The target is thioredoxin from unclassified Synechococcaceae.

Target sequence: MQTKVDSFHQALLTASPFVLVNVGAPWCGLCRLIDPVMDHLSIEWSGSLSVIRIDAEKNFHWAHRQQIRVLPTLILYKEGEELARLTGLSSRQEVIHQCEQLLLQHLLGSAC

Starting minibinder: PPPMSKETAIEYYRLYRKYRYSLDRIENGDYDEEDDEVYNFDPSAMTPEQLAMAKAGLEYLKSLAA

In silico complex, binder last:
């Protein structure tokens, strides 16, 4: 069962202090190419970051309310509040670099 | 070895990331050839000392995180 809005809210409340949401779809080629990147981030930053995948087609109303216009869309939350989004990503290498910058900016910035 | 600083730890983290991704590529074959940094990285070339320093970079950054 994929994540729904209620399960999504629970994940934000029970997960690590930071949550990175990977919004994608099965037909999205880049979405599939970045799954290993998301897995690596979850392992590397365990204790500080959790990664959650949401299928935008199976959660169309949620995706519409979030104004998801392109896939993949990556959304960083801190304690349930959205901090930033990455959209318009065109390659796996760009995802790796942009995610690194985003995490170092926000996770370390919280520590001062 | 240089003393651990935020900037040094980031460089070690990037090295550790390349190591982990290239191990995953070898074991699972899930990476494409367009990712030249990972595709061309040989994880067997890292010494245990180099790997320990790379991992220490990540742990240092995590110690700064809230």
């Amino acid at each position: 069962m994929q994540t729904k809005v209620d399960s999504f809210h629970q994940a934000l409340l029970t997960a690590s202090p930071f949550v990175l949401v990977n919004v994608g779809a099965p037909w999205c080629g880049l979405c599939r190419l970045i799954d290993p990147v998301m897995d690596h981030l979850s392992i590397e930053w365990s204790g500080s970051l959790s990664v959650i995948r949401i299928d935008a087609e199976k959660n169309f109303h949620w995706a519409h309310r979030q104004q998801i216009r392109v896939l993949p869309t990556l959304i960083l939350y801190k304690e349930g509040e959205e901090l930033a989004r990455l959209t318009g990503l065109s390659s796996r290498q760009e995802v790796i670099h942009q995610c690194e910058q985003l995490l170092l900016q926000h996770l370390l910035g919280s520590a001062c | 070895p240089p003393p651990m600083s935020k900037e040094t730890a980031i460089e070690y983290y990037r090295l550790y990331r390349k190591y982990r991704y290239s191990l995953d590529r070898i074991e699972n074959g899930d990476y494409d050839e367009e990712d030249d940094e990972v595709y061309n990285f040989d994880p067997s070339a890292m010494t245990p000392e180099q790997l320990a320093m790379a991992k220490a970079g990540l742990e240092y950054l995590k110690s700064l995180a809230a």

All structures and outcomes here come from computational prediction and evaluation of the interface, not from measurement.

The first mutant, R17→F + Y31→K, ranks far lower than the starting design. Binder R17 forms a salt bridge with target E100 and lies against target I96, while binder Y31 rests on target P36 and R92 and hydrogen-bonds to the latter. The mutant has no reliable predicted placement. Phenylalanine cannot keep the salt bridge, and lysine may be repelled by target R92, but either mutation could be responsible.

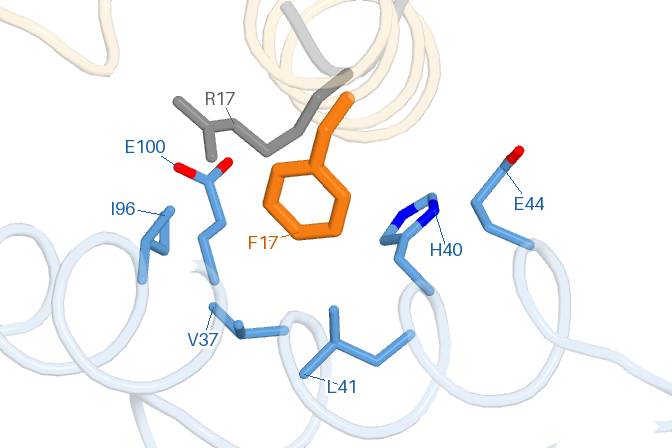
R17→F, with the old side chain in gray, the new one in orange, and target residues including E44, I96 and E100 in blue. Throughout, dashed lines are the polar contacts of just the one model drawn; some don't hold up in repeat predictions, and the text doesn't count them.

L64→Y lowers predicted affinity. The leucine, in the binder's second helix, only grazes target L107 and L108, yet with tyrosine the binding mode becomes uncertain. A larger, more polar side chain may fit poorly here, though such light contacts explain little.

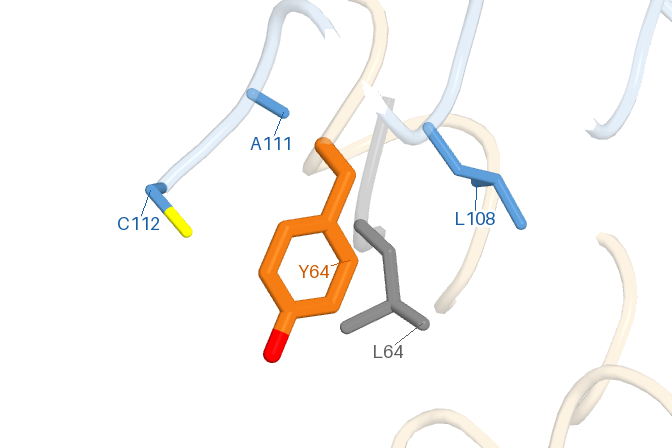
L64→Y beside target L108, A111 and C112.

L58→N + L61→I is predicted to destabilize the complex. Both second-helix leucines lean on target W45, with binder L58 also touching target E44 and binder L61 reaching target L108. The mutant cannot be placed with confidence. A polar asparagine and a β-branched isoleucine plausibly cover the tryptophan less well, although their effects can't be separated.

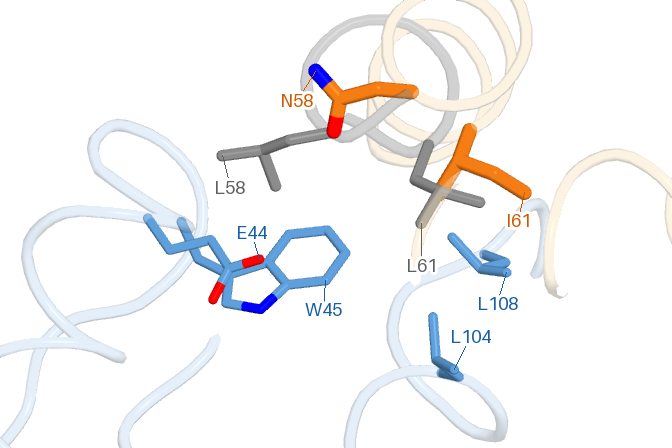
L58→N + L61→I near target E44, W45, L104 and L108.

With A65→H, predicted affinity is much lower. The alanine sits at the end of the second helix against target L107, and the histidine version yields no dependable complex. The likely reading is that this spot suits a small nonpolar side chain better than a bulky polar ring.

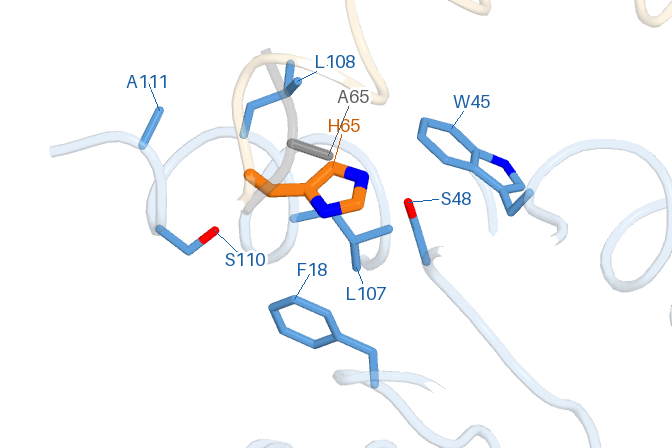
A65→H among target residues including W45, L107, L108 and A111.

Y21→K underperforms badly in silico. This first-helix tyrosine lies against target H40 and I96, and with lysine it is unclear where the binder sits. A broad aromatic ring can cover both an imidazole and an aliphatic side chain, which a flexible, charged chain probably cannot.

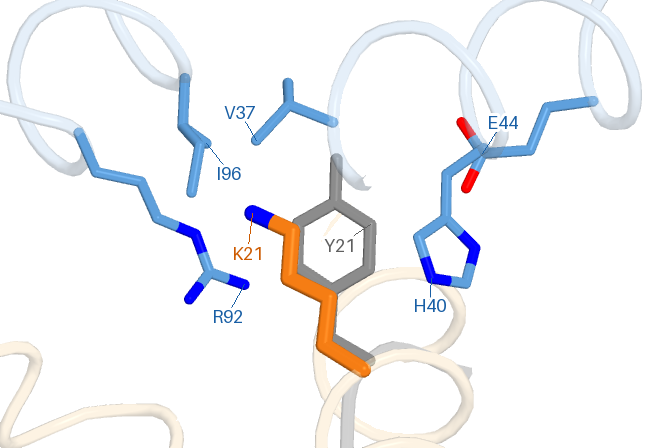
Y21→K, laid onto the earlier design's pose, with target V37, H40, E44 and I96.

E37→A + K62→Y ranks far below the starting design. In the binder's loop, E37 hydrogen-bonds to target Q93. On the second helix, K62 touches target E44 and W45 and hydrogen-bonds to the backbone of target E44 and S46. No trustworthy arrangement emerges for the mutant. Alanine has no polar side chain, and tyrosine is a poor stand-in for an amine near backbone carbonyls, so both may contribute.

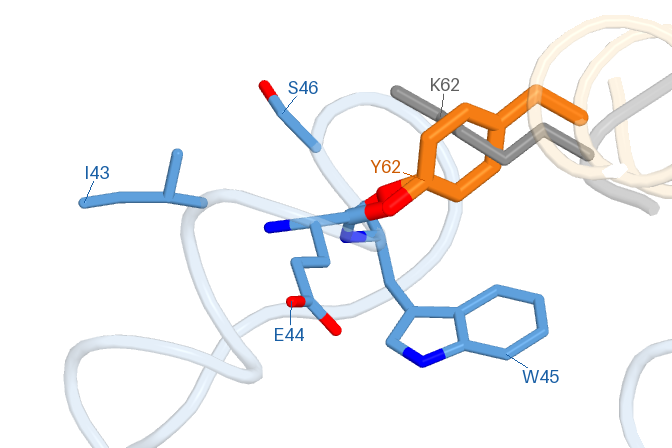
K62→Y next to target I43, E44, W45 and S46.

D30→Q + A65→P is predicted to destabilize the complex severely. Binder loop residue D30 has no consistent target contact, whereas binder A65 meets target L107. The mutant's position is too uncertain to read contacts from. Proline could distort the helix end, which would fit a preference for alanine there, but the loop mutation cannot be ruled out.

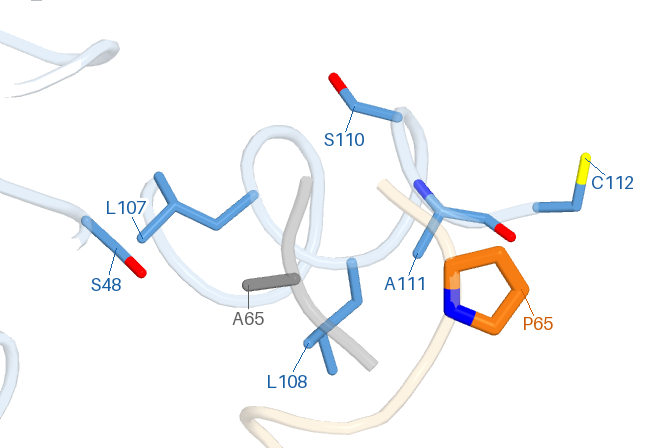
A65→P, overlaid on the earlier design's pose, near target L107, L108 and A111.

D35→N + V38→Y ranks higher and becomes the best design so far. In the loop, binder V38 has no steady partner, but tyrosine reaches target I96 and H97. Binder position 35 gives up its salt bridge to target R92 and makes a backbone hydrogen bond to target Q93, while binder D36 takes over the bridge. Binder D24 gains a hydrogen bond to target H40, and binder E37 a backbone one to target Q93.

In exchange, binder R17 leaves target I96, binder R20 loses its salt bridge to target E44, and binder K62 loses its bond to target S46. The added aromatic packing is a plausible source of the gain, but neither mutation is tested alone.

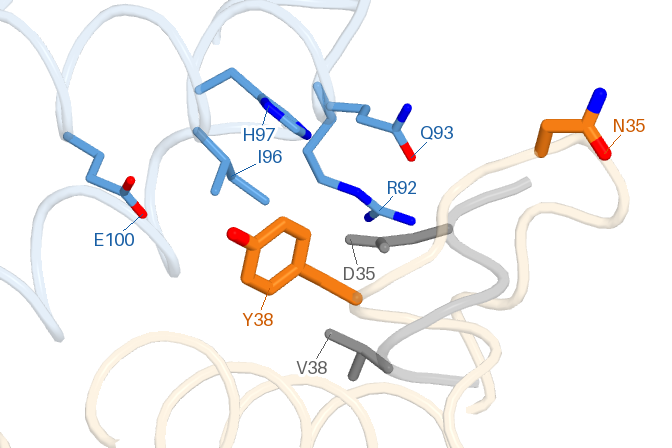
D35→N + V38→Y with target R92, Q93, I96 and H97.

Adding L23→K raises predicted affinity, and the mutation is carried forward. Neither side chain at this first-helix position holds a target contact. Nearby, however, binder R20 regains its salt bridge to target E44 and hydrogen-bonds to target H40, and binder D36 settles against target Q93. The effect appears indirect, perhaps because lysine suits a position away from the interface.

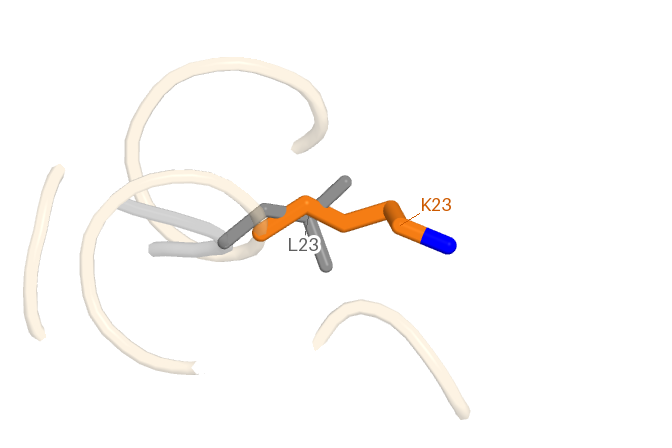
L23→K, with no target residue close enough to draw.

L61→F ranks much lower than the best design so far. Binder L61 now rests on target L108, and phenylalanine leaves the complex without a well-defined geometry. Hydrophobicity alone is apparently insufficient. Leucine's shape seems to matter, which also fits the earlier double mutant carrying isoleucine here.

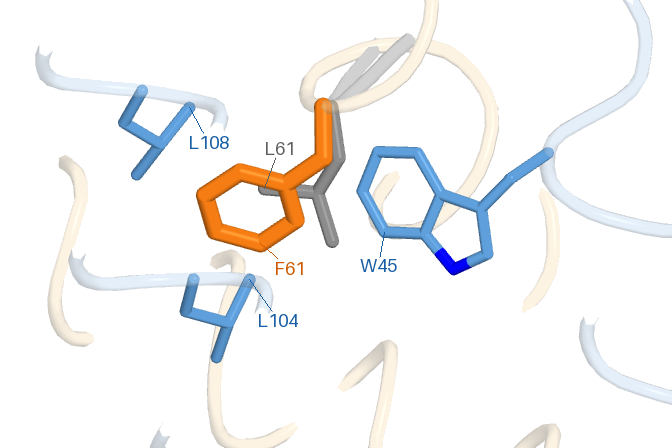
L61→F facing target W45, L104 and L108.

A45→K leaves predicted affinity essentially unchanged and is not kept. Neither alanine nor lysine at this binder loop position engages the target consistently, so there is little to gain or lose.

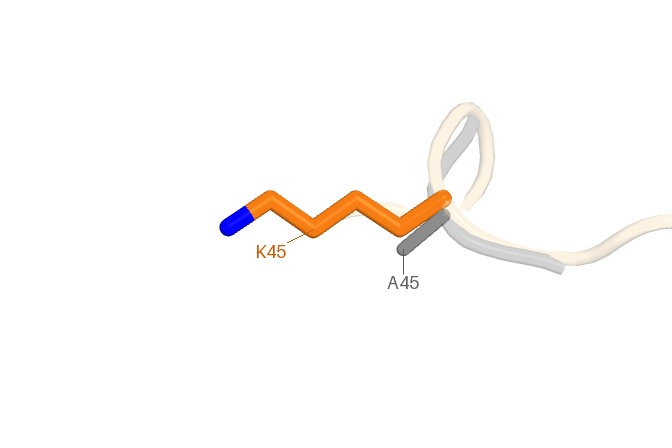
A45→K, with no target residue within drawing range.

For R14→K, predicted affinity drops sharply. The first-helix arginine lies against target E100 and forms a salt bridge with it, whereas lysine keeps the contact but loses the bridge. Binder R17, R20 and Y21 also lose interactions with target E44, despite new packing of binder Y21 on target V37 and binder L61 on target W45. Since the charge is the same, arginine's reach and forked guanidinium group are probably what count.

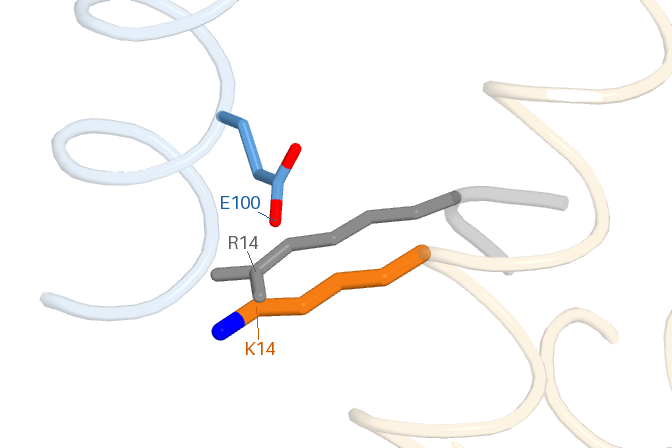
R14→K opposite target E100.

Y13→Q + R17→L underperforms by a wide margin in silico. On the first helix, Y13 both packs against and hydrogen-bonds to target E44 and W45, while binder R17 touches target E44 and pairs with target E100. The mutant has no convincing docked structure. Both mutants that put a hydrophobic residue at binder position 17 fare poorly, suggesting that its charge matters, though each carries a second mutation.

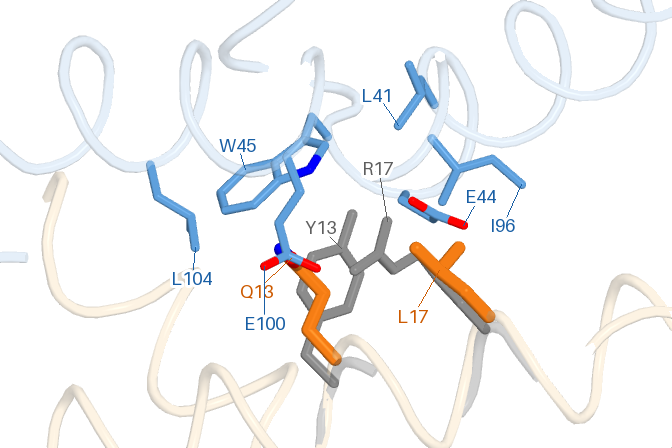
Y13→Q + R17→L, superimposed on the earlier design's pose, with target E44, W45, I96 and E100.

Predicted affinity is lower with R20→T + Y38→L. Threonine in the first helix hardly reaches target H40 and E44, so the arginine's hydrogen bond and salt bridge disappear. Leucine in the loop keeps target I96 but not H97. Elsewhere, the binder picks up packing on target V37, I96 and L108 while losing further interactions with target H40 and E44. Either shortened side chain could account for the decline.

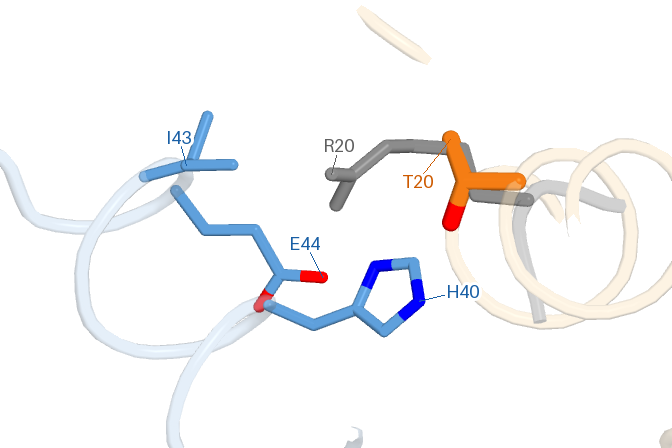
R20→T beside target H40, I43 and E44.

E34→L + E37→S is predicted to destabilize the complex strongly. Binder E34 sits against target S91 and R92 and hydrogen-bonds to the latter's backbone, and binder E37 has a backbone hydrogen bond to target Q93. Neither replacement stays in contact, and binder Y21 and D24 lose hydrogen bonds too. The acidic loop may help position the binder around target R92.

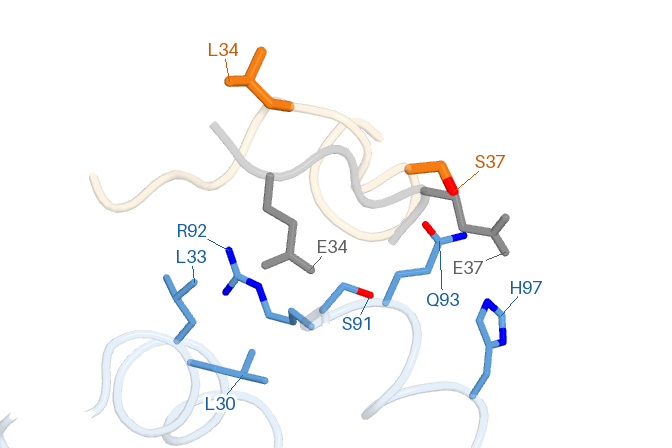
E34→L + E37→S near target S91, R92 and Q93.

D24→S + K62→R outperforms the best design so far in silico, and both mutations are kept. Serine in the first helix only brushes target H40, giving up the aspartate's hydrogen bond. Arginine stays against target W45 and hydrogen-bonds to the target backbone at both E44 and S46, where lysine now bonds only to E44. Binder L64 also gains packing on target L108. Guanidinium is well suited to spanning backbone carbonyls, but the serine's share of the gain is unknown.

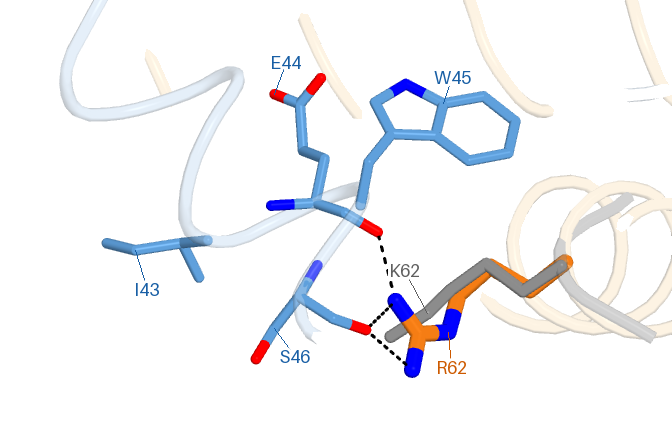
K62→R alongside target E44, W45 and S46.

R14→Y ranks far lower. Tyrosine scarcely meets target E100, and the salt bridge is gone. Binder Y13 picks up contact with that glutamate, but binder Y21 loses its hydrogen bond to target E44 and binder Y39 leaves target V37. Together with the lysine result, this points to the arginine's salt bridge as the key feature.

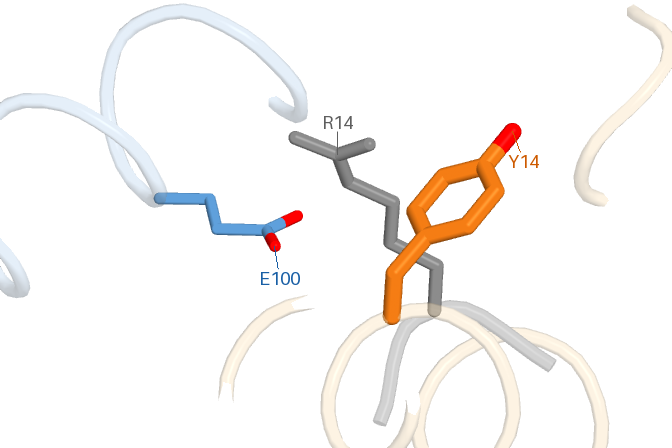
R14→Y opposite target E100.

With Y38→F, predicted affinity is lower. Both rings lie against target I96, so the contacts don't explain the difference. The missing hydroxyl may help through polarity or solvation, which would also fit the mutant carrying leucine here.

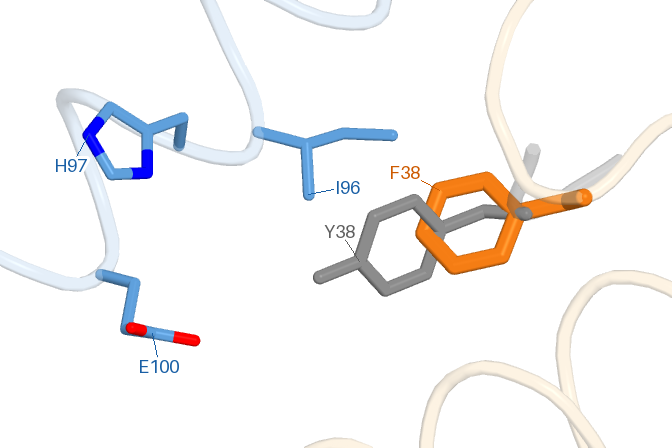
Y38→F near target I96, H97 and E100.

The best design overall carries L23→K + D24→S + D35→N + V38→Y + K62→R. It ranks far higher than the start, and its interface is predicted with confidence.

Final sequence: PPPMSKETAIEYYRLYRKYRYSKSRIENGDYDEENDEYYNFDPSAMTPEQLAMAKAGLEYLRSLAA

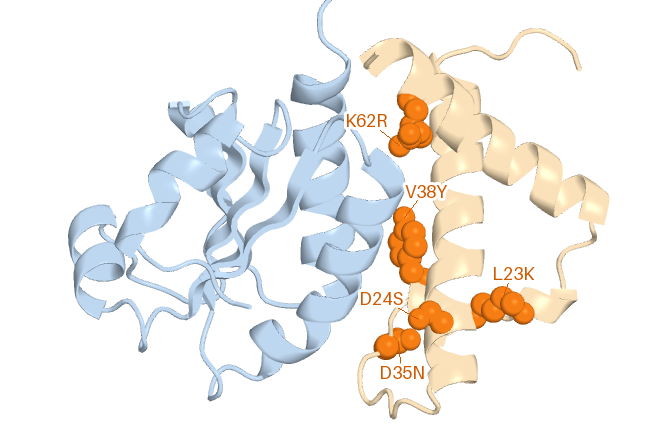
The whole final complex, with the target in pale blue, the binder in pale orange, and side chains that differ from the start as orange spheres.

Against this target, the predictions favor a first helix that presents arginines and tyrosines. Binder R14, R17 and R20 pair with the target's E44 and E100, binder Y13 covers target E44 and W45, and binder Y21 spans target H40, E44 and I96. The evidence is cleanest for binder R14 and Y21, where single mutations are very costly.

In the loop, they favor acidic residues around target R92 (binder D32, E34 and D36), with binder E37 at target Q93. Binder Y38 and Y39 lie against target I96, and position 38 prefers tyrosine to phenylalanine. In the second helix, the favored pattern is R62 reaching the target backbone at E44 and S46, with leucines at 58, 61 and 64 and alanine at 65.

The predictions argue against bulky rings at binder positions 61, 64 and 65, against stripping acidic residues wholesale from the loop, and against treating lysine as interchangeable with arginine. Positions off the interface are still worth exploring, since lysine raises predicted affinity at binder position 23, although it makes no clear difference at 45.